Client: My target is an HMA domain-containing protein from Xanthomonadales: MKSILSAATLLATLAVSGGVGAQGLVHARQVIFGMDCAPCAYGVEKGLKRLPGVQSVTVSLNDGYTEVALAPDSGTSLADIRQVIRHSGFTPKDAQVQLEGALQLSPQPHLTTPKGVYALQFGAAGAPAAPLQGRTVAIYGSVASDSTAVRVTRVDPIGSPKS

My starting design is a 90-residue minibinder: GPDRPLTPDDYEDMFIFRLQIVFRRMMIRELQILLRILRILLEEAERSGDRELARILREEIRDAKEDIEQLEERIERNKRVFKERFGIND

Backbone model:
């Protein structure tokens, strides 16, 4: 009885086998509006260091941004980083991100990660991504201040695909 | 408002919020001192008929006032976020 071998069970297994390093957010450079004092930067740094799996935090008071590097399987998302910034009293603006996950181009381009799905927006050069359908990839791109969608600038494969 | 127990991290964050206000008030005080100096220099430039210096000083006075207004707005935003996050413990 391979009846319902269950597509659900198989789908869950395939999702789990999304590959080594498919961790979601790897690095973010997040622009911050409203940081104009040393305690401002300290508060942001402190709040970000409390997030799971943060390997390093740099806060630039003069340039108004933070850079966050994350360990594999940290579970921390860009939304978590942005919420820390809001809770510190500031306004998160645009971000540059590096993500890892399973690339799916249909029905709409997206990246599947352990913490959720990121909608992807490709420019006219979407063709470079077509051979990577279904693979674990690194995505580099920007995320507008009021968006969760990633405007993709670069896609790199991760590891050797088996299927 | 917050109807949850505050943690040690919450109290430390509350202290950091207060430091932000203190630092911005110090920055405002420095700008107010600068404004006093600029106004004295402007009166002298006007008395001496130095129109170009007077024009420059008026621009600097305007810029300093704008900086103070921005700092005051950021203090008020800081107080709003503080209330939303820590509020009155009802």
């Amino acid at each position: 009885m391979k009846s319902i071998l269950s597509a659900a069970t198989l789908l869950a297994t395939l999702a789990v086998s999304g590959g080594v390093g498919a961790q979601g957010l790897v690095h973010a450079r997040q622009v911050i509006f409203g940081m104009d004092c040393a305690p401002c930067a300290y508060g942001v740094e402190k709040g970000l260091k409390r997030l799971p799996g943060v390997q390093s935090v740099t806060v630039s008071l003069n340039d108004g941004y933070t850079e966050v590097a994350l360990a594999p399987d940290s579970g921390t998302s860009l939304a978590d980083i942005r919420q820390v910034i809001r809770h510190s009293g500031f306004t998160p603006k645009d971000a540059q991100v590096q993500l890892e996950g399973a690339l799916q181009l249909s029905p709409q381009p997206h990246l599947t990660t352990p913490k959720g799905v990121y909608a992807l927006q490709f420019g006219a050069a979407g063709a470079p991504a077509a051979p990577l359908q279904g693979r674990t990839v690194a995505i580099y791109g920007s995320v507008a201040s009021d968006s969760t969608a990633v405007r993709v600038t670069r896609v790199d494969p991760i590891g050797s695909p088996k299927s | 408002g917050p109807d949850r127990p505050l943690t040690p991290d919450d109290y430390e964050d509350m202290f950091i919020f207060r430091l932000q206000i203190v630092f911005r008030r110090m920055m405002i005080r420095e700008l107010q001192i600068l404004l006093r100096i600029l106004r004295i220099l402007l009166e002298e430039a006007e008395r001496s008929g130095d129109r170009e210096l007077a024009r420059i000083l008026r621009e600097e006075i305007r810029d300093a006032k704008e900086d103070i207004e921005q700092l005051e707005e950021r203090i008020e935003r800081n107080k709003r976020v503080f209330k939303e996050r820590f509020g009155i413990n009802d």

Where do they meet?

Consultant: The site includes the target's loop at Gly34 to Cys37, its helix carrying Pro39 to Arg50, and a stretch from His87 to Phe90. Binder helix 1 lies along that helix and reaches the loop, while binder helix 2 meets the loop and the His87 stretch. All structures and binding effects here are computed from models, not measured.

Client: Each round builds on the best so far, the working design. What does p.Arg47Glu do?

Consultant: It is predicted to leave binding about the same. Position 47, in binder helix 1, has no stable contact with the target as either arginine or glutamate, which may be why reversing its charge matters little. The swap is not kept.

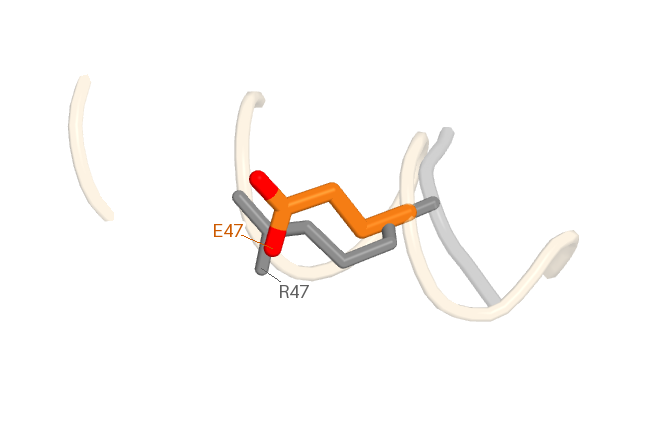
The swap p.Arg47Glu has no target residue near enough to draw; close-ups show old side chains in gray, new ones in orange and target residues in blue. Throughout, dashed lines are the polar contacts of just the one model drawn; the description keeps to bonds found in a majority of the models.

Client: What about p.Ile16Trp with p.Arg85Ala?

Consultant: That pair is predicted to impair binding severely and is dropped. Binder Ile16, in helix 1, rests against target Tyr42 and Gly43. Binder Arg85, in helix 2, lies against target His87 and hydrogen-bonds to its backbone. The variant cannot be placed reliably, so its contacts are unknown. Tryptophan may be too bulky, and alanine's side chain cannot hydrogen-bond, but either swap could be responsible.

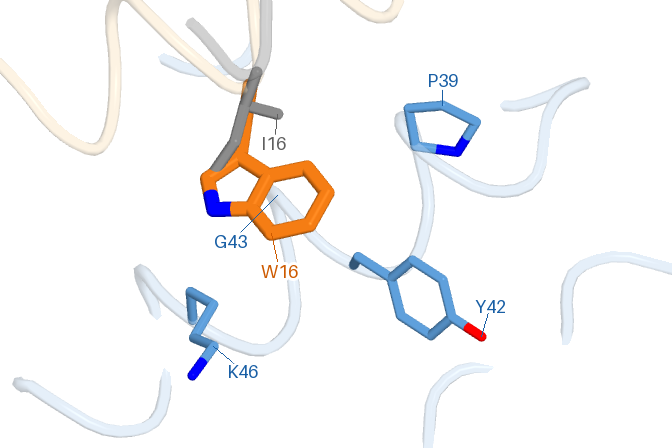
The swap p.Ile16Trp is shown beside target Pro39, Tyr42, Gly43 and Lys46.

Client: And p.Tyr11Glu with p.Glu72Gln?

Consultant: Together they are predicted to improve binding, so both enter the working design. Neither binder position, 11 in helix 1 or 72 in helix 2, consistently touches the target before or after. Binder Glu12 stops packing against target Lys46 but keeps their salt bridge. These contacts don't explain the gain.

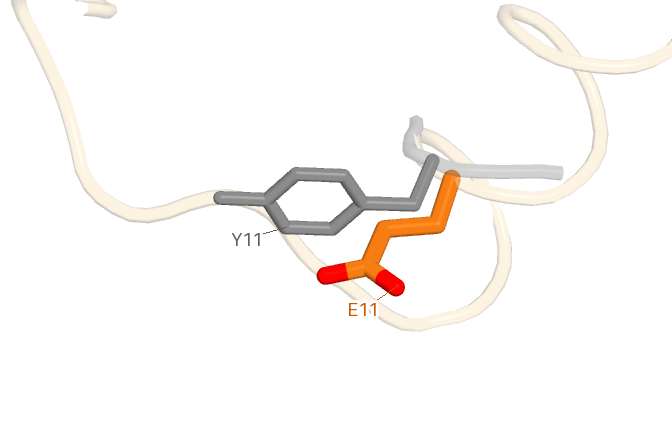
The swap p.Tyr11Glu is shown with no target residue in drawing range.

Client: How does the round with p.Glu12Gly and p.Asp13Trp go?

Consultant: It is predicted to diminish binding sharply, and neither swap stays. In the working design, Glu12 forms salt bridges with target Lys46 and Arg50, and its helix 1 neighbor Asp13 also pairs with Arg50. No dependable arrangement emerges for the variant. Removing acids opposite a positive patch is a plausible cause, and glycine may also loosen the helix.

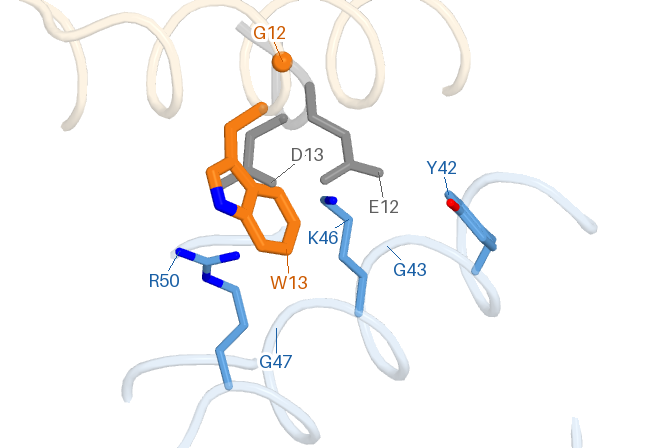
The swaps p.Glu12Gly and p.Asp13Trp appear with target residues including Tyr42, Lys46 and Arg50.

Client: What happens with p.Val81Ala?

Consultant: This swap alone is predicted to impair binding greatly, so valine stays. Binder Val81, in helix 2, sits against target Gly89, whereas with alanine the binder's placement is uncertain. Glycine has no side chain, so valine's methyl groups probably cover a piece of backbone that alanine cannot reach.

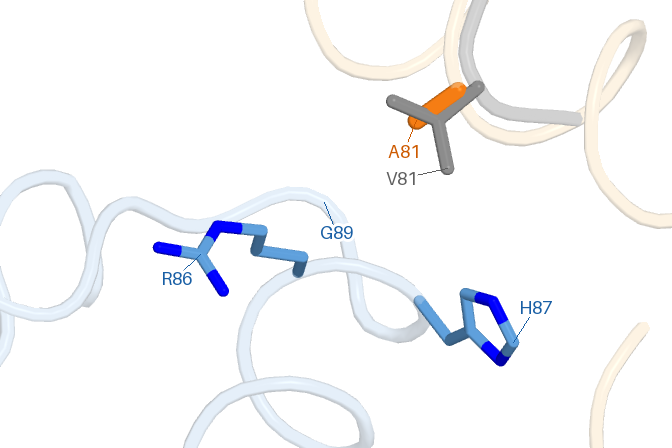
The swap p.Val81Ala is drawn with target Arg86, His87 and Gly89.

Client: And p.Asp13Thr combined with p.Val81Glu?

Consultant: The combination is predicted to diminish binding steeply and is set aside. There is no trustworthy model of the new contacts. Threonine lacks the charge that binder Asp13 offers target Arg50, and glutamate puts a charge where binder Val81 covers target Gly89. That fits a need for nonpolar bulk at 81, though this round cannot separate the effects.

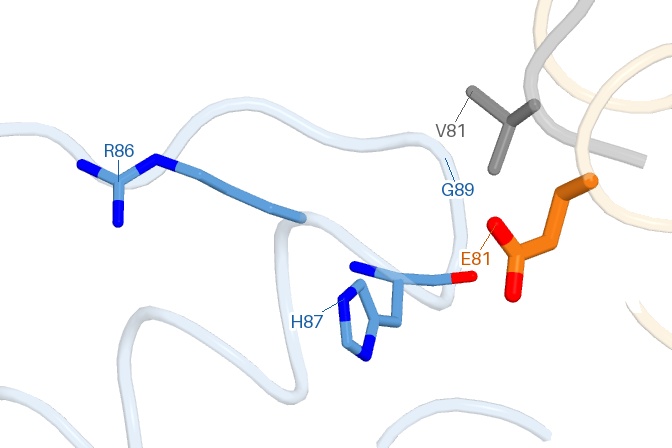
Target Arg86, His87 and Gly89 are shown around p.Val81Glu.

Client: What do p.Gln20Leu and p.Arg24Thr do together?

Consultant: They are predicted to impair binding heavily, leaving the working design as it is. In binder helix 1, Gln20 nestles against target Cys37, Pro39 and Cys40, while Arg24 makes a salt bridge with target Asp36 and a hydrogen bond to the backbone of target Gly34. The variant finds no convincing fit. Threonine lacks arginine's reach and charge, and branched leucine may sit poorly at 20.

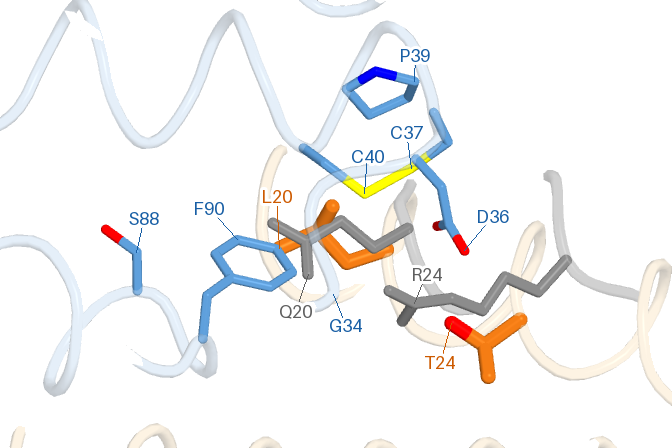
The swaps p.Gln20Leu and p.Arg24Thr appear with target residues including Gly34, Asp36, Cys37, Pro39 and Cys40.

Client: What about p.Gln20Met?

Consultant: Methionine is predicted to boost binding and joins the working design. Binder Met20 keeps glutamine's contacts with target Cys37, Pro39 and Cys40 and also reaches target Phe90. A flexible, nonpolar side chain probably suits this cluster of sulfur atoms and rings better than a polar amide does.

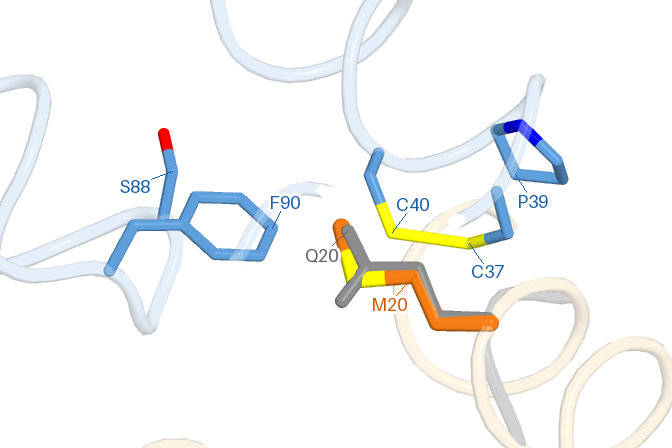
The swap p.Gln20Met is shown among target Cys37, Pro39, Cys40, Ser88 and Phe90.

Client: How do p.Arg24Glu and p.Arg77Gln fare?

Consultant: This round is predicted to diminish binding drastically, so both arginines remain. Binder Arg24 pairs with target Asp36, and binder Arg77, in helix 2, hydrogen-bonds to the backbone of target Gly89. The altered complex is too uncertain to read. Glutamate at 24 would plausibly repel Asp36, although the swap at 77 may contribute.

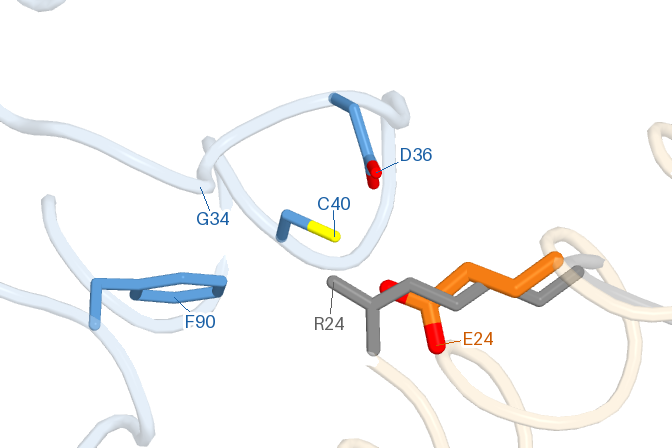
The swap p.Arg24Glu is drawn beside target Gly34, Asp36, Cys40 and Phe90.

Client: And p.Phe23Pro with p.Arg24Ile?

Consultant: These are predicted to impair binding severely and are discarded. Binder Phe23 leans on target Pro39, next to binder Arg24's hold on target Gly34 and Asp36. With the swaps, no reliable placement is found. Proline may distort helix 1, and isoleucine cannot replace arginine's polar bonds.

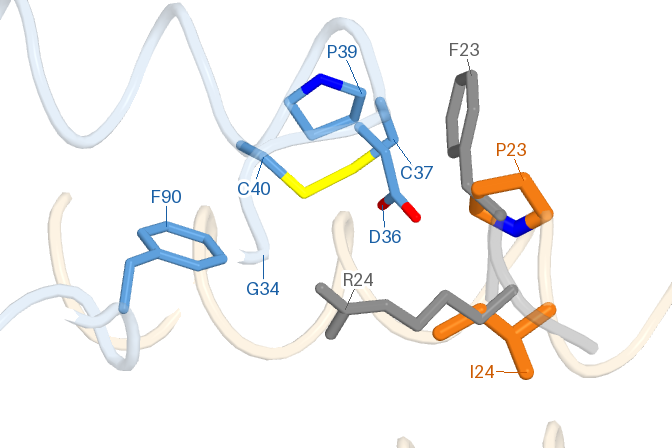
The swaps p.Phe23Pro and p.Arg24Ile appear with target residues including Gly34, Asp36 and Pro39.

Client: What does p.Arg77His do?

Consultant: Predicted binding is essentially unchanged, so the working design keeps arginine. Binder His77 hydrogen-bonds to the backbone of target Gly89, as Arg77 does. Both side chains can donate a hydrogen bond, which may matter more here than length or charge.

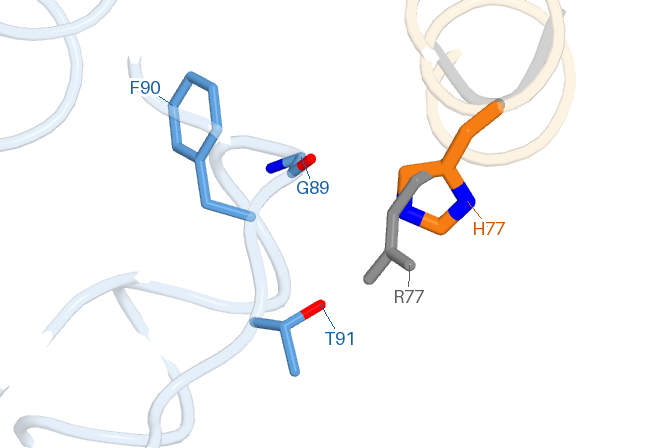
The swap p.Arg77His is shown with target Gly89, Phe90 and Thr91.

Client: How about p.Met20Phe with p.Arg85Lys?

Consultant: Made together, they are predicted to diminish binding greatly, and neither is kept. Binder Met20 fits against target Cys37, Pro39, Cys40 and Phe90, and binder Arg85 bonds to target His87's backbone, but the variant's contacts are unresolved. A rigid ring may crowd position 20, or the shorter lysine may miss that bond.

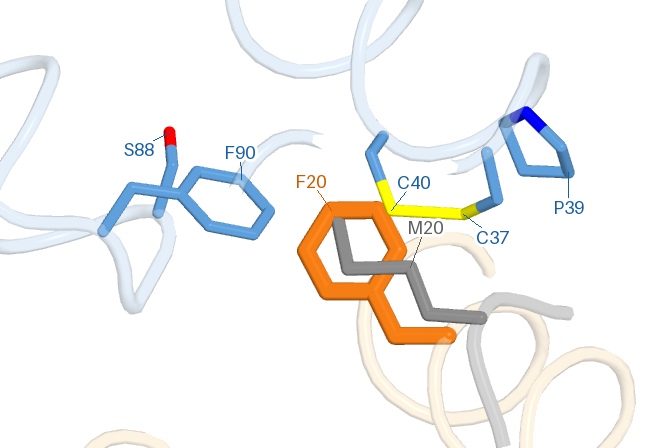
The swap p.Met20Phe is drawn among target Cys37, Pro39, Cys40, Ser88 and Phe90.

Client: What if p.Ile21Arg accompanies p.Arg77His?

Consultant: That pairing is predicted to improve binding, and both swaps are carried forward. Binder His77 again preserves the bond to target Gly89. Position 21, in binder helix 1, makes no lasting target contact as isoleucine or arginine. Since histidine alone changes little, the gain seems to depend on Arg21, by itself or with His77, but the contacts don't show why.

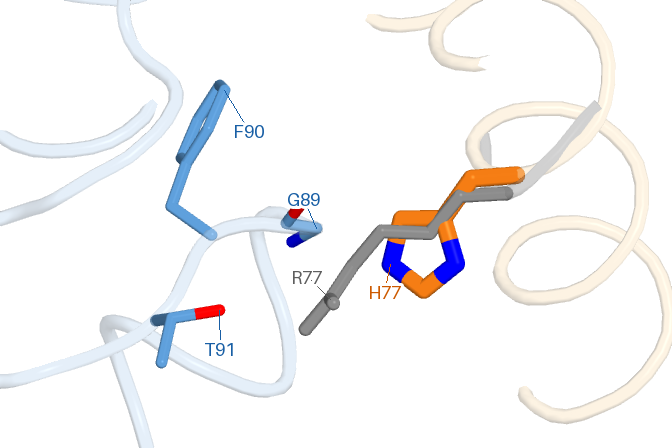
Target Gly89, Phe90 and Thr91 appear beside p.Arg77His.

Client: And p.Phe17Gln?

Consultant: It is predicted to impair binding, so phenylalanine stays. Binder Phe17, in helix 1, rests on target Ser88, whereas glutamine hydrogen-bonds to that residue's backbone. The new bond apparently doesn't repay the lost packing.

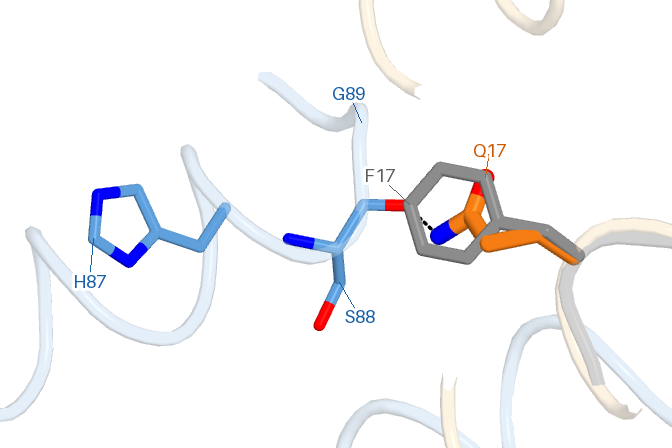
The swap p.Phe17Gln is shown with target His87, Ser88 and Gly89.

Client: What does p.Arg85Tyr do?

Consultant: Tyrosine is predicted to diminish binding sharply and is dropped. Binder Tyr85 still touches target His87 but lacks arginine's bond to its backbone, and binder His77 loses its bond to target Gly89. Arginine probably helps hold helix 2 against this stretch.

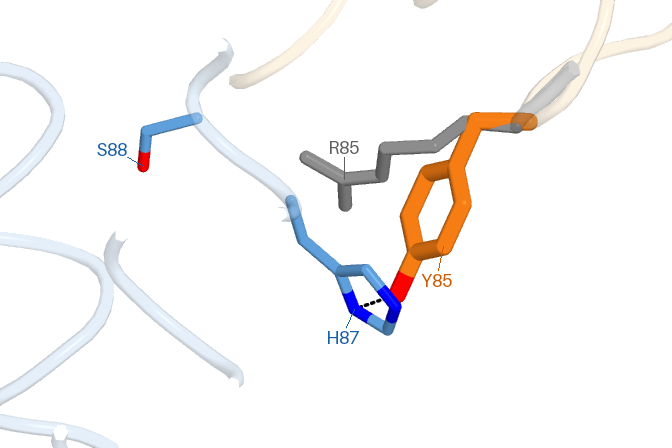
The swap p.Arg85Tyr is drawn beside target His87 and Ser88.

Client: Which design is best overall?

Consultant: The one carrying p.Tyr11Glu, p.Gln20Met, p.Ile21Arg, p.Glu72Gln and p.Arg77His, which together are predicted to improve binding greatly over the start: GPDRPLTPDDEEDMFIFRLMRVFRRMMIRELQILLRILRILLEEAERSGDRELARILREEIRDAKEDIEQLQERIEHNKRVFKERFGIND

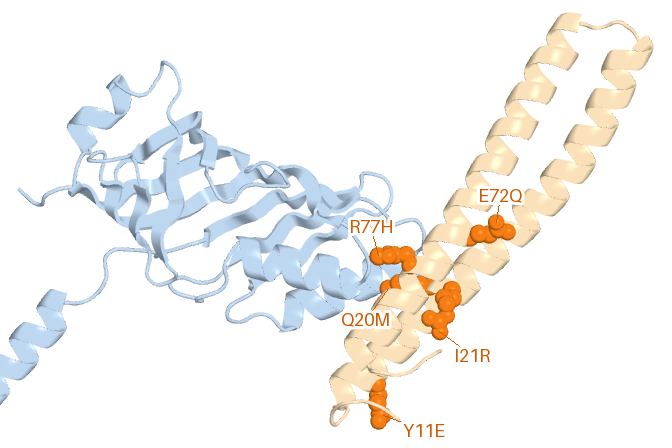
The whole final complex shows the target in pale blue, the binder in pale orange and the changed side chains as orange spheres.

Client: What does this target want from a binder?

Consultant: On binder helix 1, the predictions favor acids at 9, 12 and 13 facing the target's Lys46 and Arg50 patch, and arginine at 24 for target Gly34 and Asp36. Between them lie nonpolar Ile16, Phe17, Leu19 and Phe23, with flexible Met20 against the target's cysteines, Pro39 and Phe90. On helix 2, they favor Arg74 pairing with target Asp36, histidine or arginine at 77 and valine at 81 for target Gly89, and Arg85 for target His87's backbone.

They argue against alanine at 81, glutamine at 17 and tyrosine at 85. Less certainly, because those swaps come in pairs, they disfavor removing the acids at 12 and 13, replacing Arg24, adding large rings at 16 or 20, and putting proline at 23.